A binder at this site had to cover exposed hydrophobic side chains while accommodating the acidic and basic residues scattered among them. The site lay on a largely helical face of the target, a DUF1476 domain-containing protein from Hyphomicrobiales, and the binder was a nanobody. All structures and changes in binding described here were computed, and none was measured.

Target sequence: MSALKKRARALEDEFAYQQEFMFKAQARRNALLGLWAANTMHRPDGDAYARELAMADVGAPDGAFNRVRADLRSAGVDCPDEELRDRMVVMLKDVARDMRGY

Starting nanobody, numbered sequentially rather than by an antibody scheme: QVQLVESGGALVQPGGSLRLSCAASGFSLRLGNLRWYRQAPGKEREWVAGMVPFGDSNSYEDSVKGRFTISRDDARNTVYLQMNSLKPEDTAVYYCNVFLYGDYWGQGTQVTVSS

A model of the two together, with the target as the first chain:
Amino acid sequence: MSALKKRARALEDEFAYQQEFMFKAQARRNALLGLWAANTMHRPDGDAYARELAMADVGAPDGAFNRVRADLRSAGVDCPDEELRDRMVVMLKDVARDMRGY
Amino acid sequence: QVQLVESGGALVQPGGSLRLSCAASGFSLRLGNLRWYRQAPGKEREWVAGMVPFGDSNSYEDSVKGRFTISRDDARNTVYLQMNSLKPEDTAVYYCNVFLYGDYWGQGTQVTVSS
């Protein structure tokens, strides 16, 4: 394999790793959001709720946000949209840090 | 590599005390649901104690309430189970479990309560 082919393969591997990392981080952030939301709503099924949210963005941008917003409102929990989005940003940063081992 | 390692299991007399430790590596316990389970010979694994990441109180199986205490040390990335007033029926392999992004289990540590 030529030096150029080896370098191209390395760049492809790095891009794939970054894409996989971000997909995992977002799914983990959504699971964490689910644990928080279930606790806030006093749901007994927190693990199940978190598992459902982990995949809620597949094919539906903002799927997890929209689900949690609706469920919190139905449960009578006051959580403005901006506060919910801010929580999700902080959670993503925490998840990414933990995944890197910092 | 994600790993949970339990330690502290021993042979103790009835009425004695033990503290079990579960040290995590490769991920942080800070944001997870933390639990202890146990499995006696010939029985199914049963939940013993739990600690949620966003709550103020811990939860316990009725038979261990007042005797067992779950706690955590985030700086050491470790969850503990303090077991007091031990009884022969507490004899089991004790397992650490963490739910965060999925289920993670330790290998277990043997606790034997016998004279």

In the starting model, nanobody CDR1 paired R30 with target D94, although target R97 was also close. Nanobody L31 lay against target L32, while nanobody N33 and R35 met target D47 through a hydrogen bond and a salt bridge, respectively. In CDR2, F54 covered target L32, L35 and W36. In CDR3, F99 rested on target L35, D47, A50 and R51, Y101 lay against target R28 and V95, and D103 paired with target R51 near the like charge of D47. All swaps were in the nanobody, and each mutant was compared with its parent, the best design up to that point.

F54Y+G55L was predicted to impair binding. It added a hydroxyl to the CDR2 ring covering target L32, L35 and W36, and replaced a neighboring glycine that had no stable target contact. No reliable binding pose emerged. Leucine may have crowded or stiffened the loop, but the two effects could not be separated.

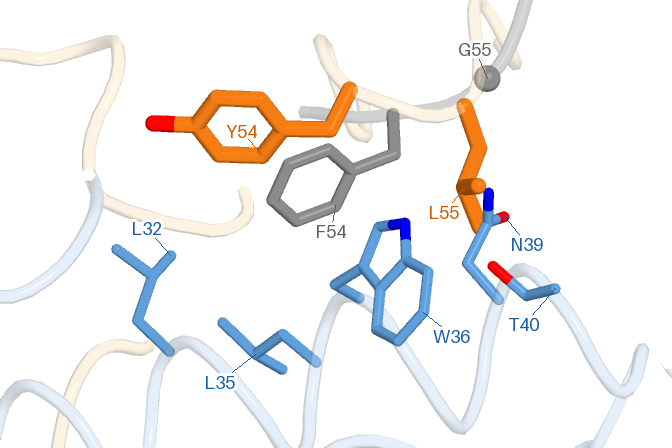
F54Y+G55L is overlaid on the parent's pose by target L32, L35, W36, N39 and T40, with old side chains gray, new ones orange and target residues blue. These views use one predicted model apiece and draw its polar contacts as dashes; the text follows the consensus of the predictions, so the two can differ.

F54V+F99M was computed to be unfavorable, and its placement on the target was uncertain. The swaps removed the CDR2 and CDR3 rings that both touched target L35. Small valine and flexible methionine probably covered this surface less well.

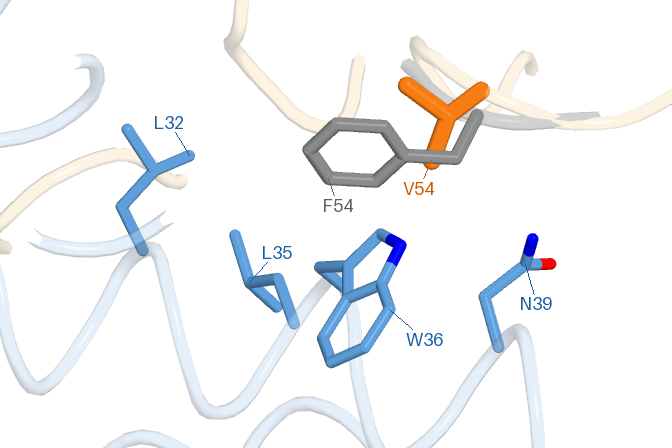
F54V is overlaid on the parent's pose beside target L32, L35, W36 and N39.

For F54E+L100I, the prediction was impaired binding, with no dependable pose. Nanobody L100 in CDR3 had only grazed target A31 and L32, and isoleucine kept its hydrophobic character. Glutamate was the larger chemical change, putting a charge where a ring had covered target leucines and tryptophan.

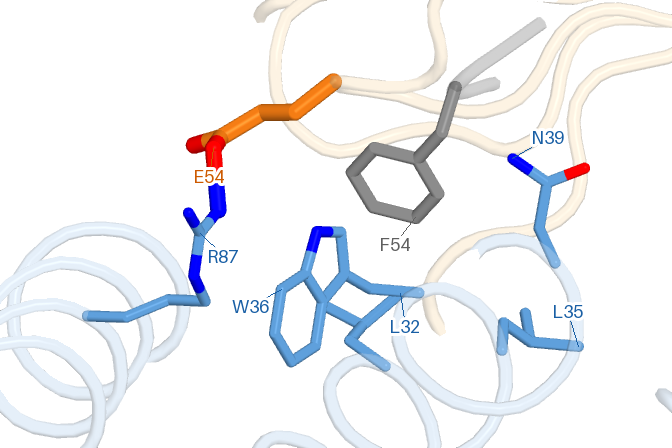
F54E is shown with target L32, L35, W36, N39 and R87.

N33L+Y101W also came out unfavorable in the computation. Leucine could not form the hydrogen bond that nanobody N33 had made to target D47, and tryptophan enlarged the ring beside target R28 and V95. Without a trustworthy pose, neither change could be singled out.

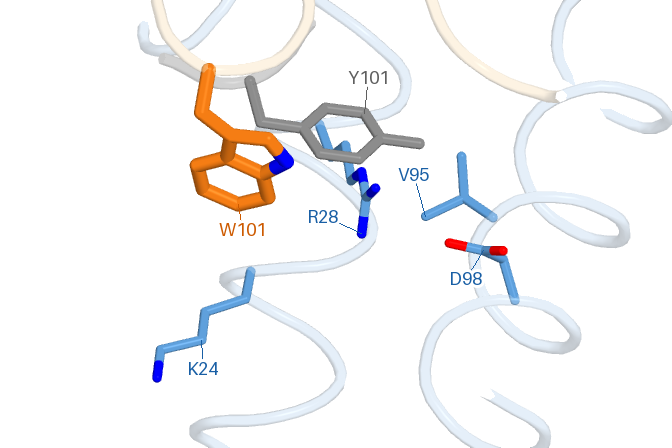
Y101W is shown with target K24, R28, V95 and D98.

Combining R30H+F54V was predicted to impair binding and left the pose unresolved. Histidine, shorter and mostly neutral, was unlikely to preserve the salt bridge to target D94. Valine again offered less surface to target L32, L35 and W36.

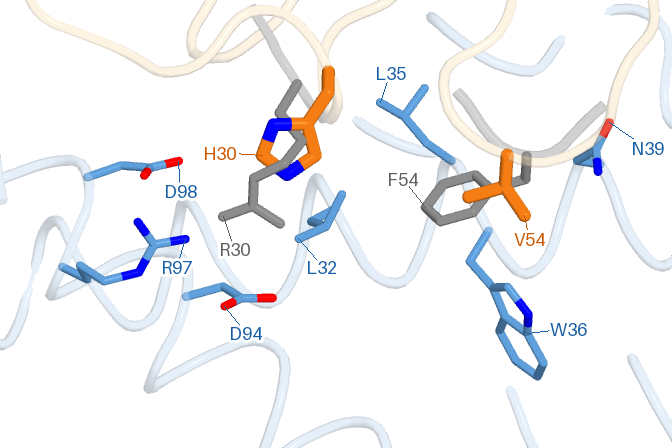
R30H+F54V is overlaid on the parent's pose among target L32, L35, W36, N39, D94, R97 and D98.

The computed effect of N33D+F99Y was unfavorable. Aspartate replaced a hydrogen-bonding partner of target D47 with a like charge, and tyrosine added a hydroxyl to the ring fitted against target L35, D47, A50 and R51. Repulsion or crowding was plausible, but no pose was firm enough to show either.

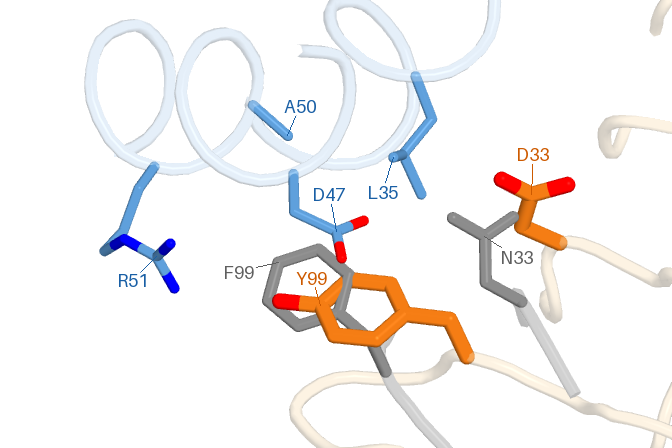
N33D+F99Y is shown with target L35, D47, A50 and R51.

With F99I+Y104F, binding was predicted to be impaired, and the nanobody had no well-defined position. Its Y104 in CDR3 had made only marginal contact with target R28, whereas its F99 had lain against four target residues. A branched side chain may have substituted poorly for that flat ring.

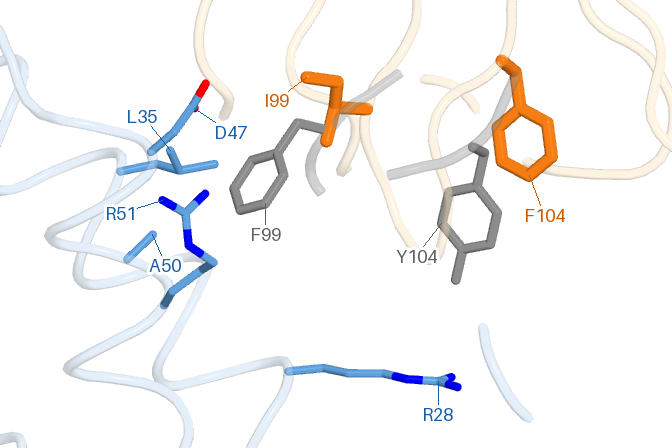
F99I+Y104F is shown with target R28, L35, D47, A50 and R51.

R30K+F54R was computed to be unfavorable, again without a reliable pose. Lysine retained the positive charge that had paired with target D94. Arginine at nanobody position 54 brought a charge to hydrophobic target L32, L35 and W36, which seemed the greater mismatch.

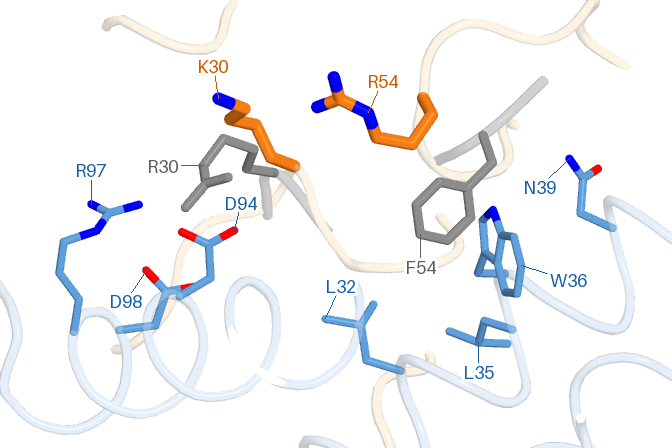
R30K+F54R is overlaid on the parent's pose among target L32, L35, W36, N39, D94, R97 and D98.

Impaired binding was predicted for N33Y+Y101S. A bulky ring replaced the small amide bonded to target D47, while serine removed the ring lying against target R28 and V95. The pose was too uncertain to explain the result, and the starting design remained the parent.

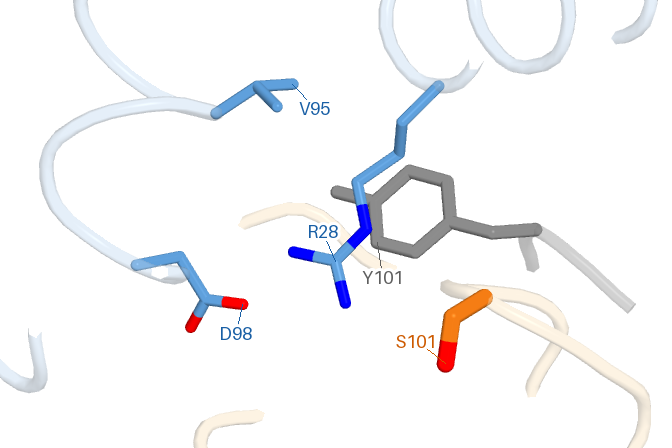
Y101S is shown with target R28, V95 and D98.

F54Y+L100R was predicted to improve binding greatly. Nanobody Y54 kept contact with target L32 and W36, exchanged L35 for M91, and hydrogen-bonded to target D94. Nanobody R100 formed a salt bridge to target D98, where leucine had only brushed the target. Nanobody L31 also gained contact with target V95, and nanobody P53 with target L32 and L35.

Both new side chains thus found acidic partners while hydrophobic coverage was maintained. Neither swap was tested alone, and the unfavorable prediction for F54Y+G55L indicated that tyrosine did not guarantee a gain. Both were carried forward.

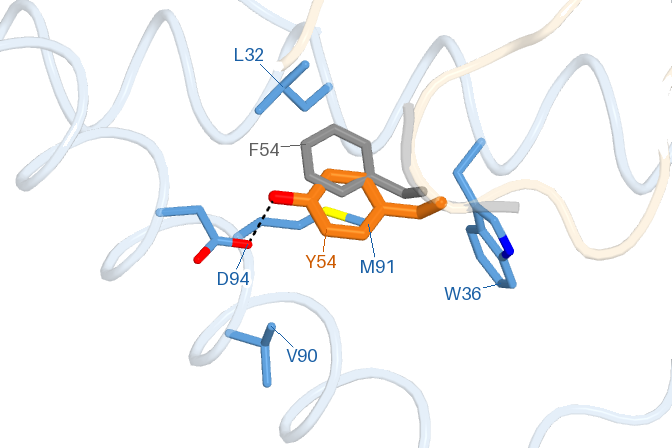
F54Y is shown with target L32, W36, V90, M91 and D94, with the parent overlaid on the mutant's pose.

Y54S+D103N was computed to be strongly unfavorable and gave no dependable pose. Serine kept a hydroxyl but lacked the ring that covered target L32, W36 and M91, and probably could not reach target D94. Asparagine removed the negative charge of nanobody D103 near target D47, but any relief of repulsion was evidently insufficient.

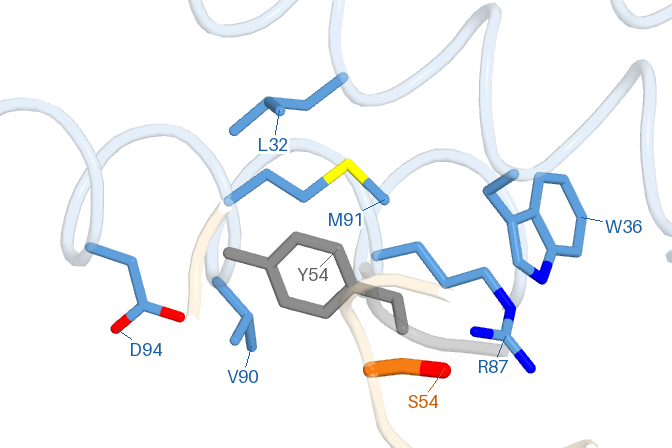
Y54S is shown with target L32, W36, R87, V90, M91 and D94.

For G55A+Y101D, the computation indicated improved binding. Alanine made the same faint contact with target N39 as glycine had, and aspartate gave up the tyrosine's contact with target R28 without finding a stable partner. These contacts did not explain the gain, although they showed that a ring at nanobody position 101 was dispensable in this background. The mutant became the parent.

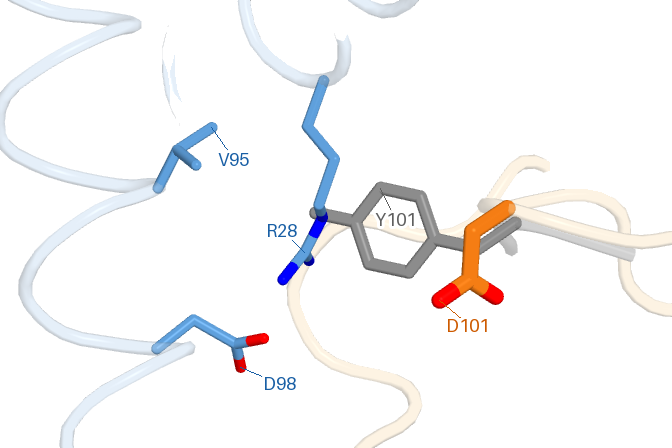
Y101D is shown with target R28, V95 and D98.

A large impairment of binding was predicted for R35I+F99Y, whose pose could not be established. Isoleucine removed the positive charge paired with target D47, and tyrosine again added a hydroxyl to the ring beside that residue. Either could have disturbed this part of the interface.

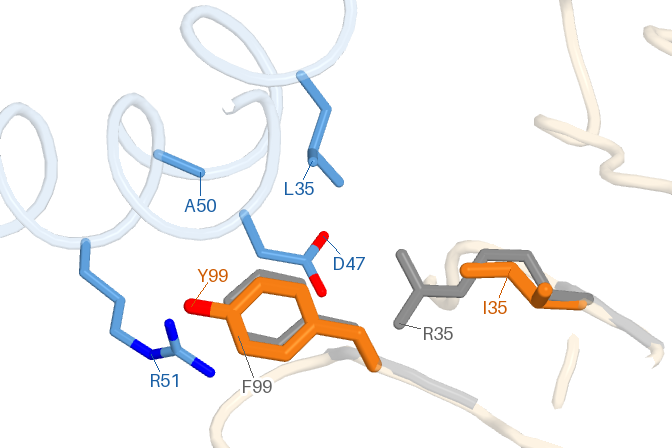
R35I+F99Y is overlaid on the parent's pose beside target L35, D47, A50 and R51.

R30H+F99M was computed to be unfavorable. In this parent, nanobody R30 hydrogen-bonded to the backbone of target D94, whereas histidine only skimmed target D98. Methionine kept just a slight contact with target D47 out of the four residues that phenylalanine had covered. Nanobody P53 and Y54 also lost contact with target L35 and L32, respectively. This broad loosening appeared to outweigh the removal of like-charge pairs involving target R97 and D47.

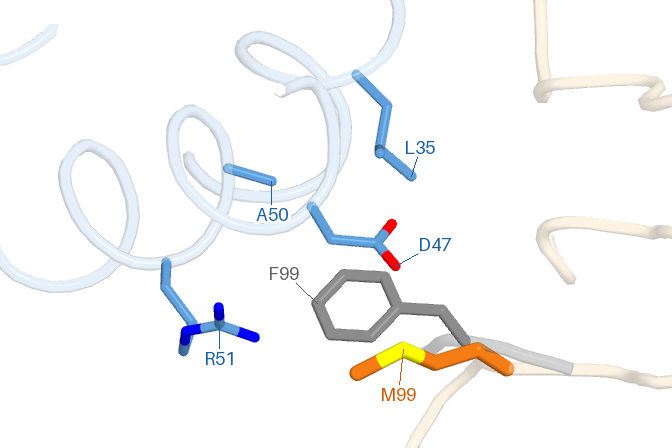
F99M is shown with target L35, D47, A50 and R51.

R35K+G102E was predicted to improve binding. Lysine preserved the salt bridge to target D47, and glutamate in CDR3, like the glycine before it, had no lasting target contact. Relative to the parent's model, nanobody Y54 gained contact with target W36, and nanobody D103 gained a salt bridge to target R51. The benefit may therefore have been indirect, and it could not be assigned to either swap. Both were retained.

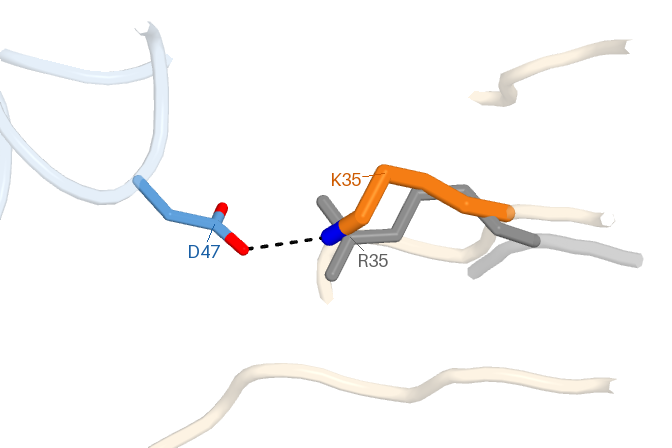
R35K is shown with target D47.

N33Q+V52Y was computed to be strongly unfavorable. Glutamine still touched target L35 but lost the hydrogen bond to target D47, suggesting that the length of the amide side chain mattered. In CDR2, valine had fitted against target L35 and N39, whereas the larger tyrosine only grazed N39. The parent was kept.

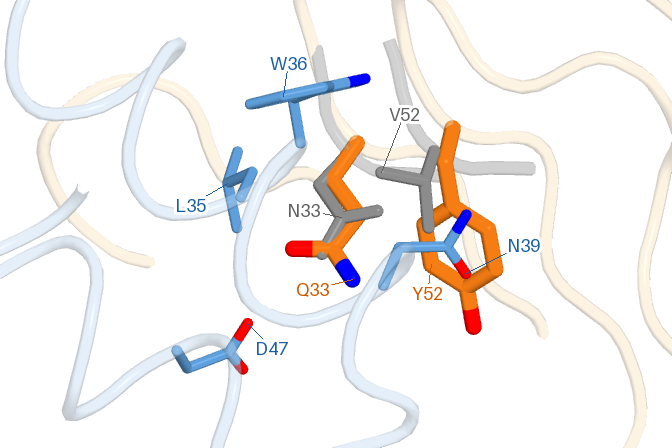
N33Q+V52Y is shown with target L35, W36, N39 and D47.

The best design overall carried R35K+F54Y+G55A+L100R+Y101D+G102E. It was predicted to bind far better than the starting nanobody, and its interface was modelled with confidence.

Final nanobody: QVQLVESGGALVQPGGSLRLSCAASGFSLRLGNLKWYRQAPGKEREWVAGMVPYADSNSYEDSVKGRFTISRDDARNTVYLQMNSLKPEDTAVYYCNVFRDEDYWGQGTQVTVSS

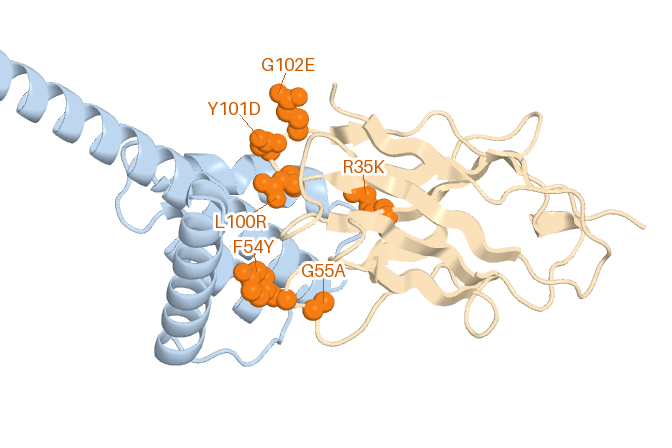
The final complex is shown with the target pale blue, the nanobody pale orange and side chains that differ from the start as orange spheres.

Taken together, the predictions favored a hydrophobic center with polar partners matched to the target's acidic residues, although paired swaps left individual contributions uncertain. Nanobody L31, V52 and P53 supplied compact nonpolar coverage around target L32, L35 and V95. Position 54 favored an aromatic ring over target L32 and W36, with tyrosine also reaching M91 and D94. Position 99 favored phenylalanine against target L35, D47 and R51. Target D47 was best served by asparagine at nanobody position 33 and a positive side chain at 35, target D98 by arginine at 100, and target R51 by aspartate at 103.

The predictions argued against small or charged residues at nanobody position 54, replacement of N33 or F99, loss of the charge at 35, and added bulk at 52 or a leucine at 55. Acidic side chains were accepted at 101 and 102 without stable target contacts. Like charges remained close in the final model, with nanobody R30, R100 and D103 near target R97, R28 and D47, respectively, and no mutant showed that removing them was predicted to help.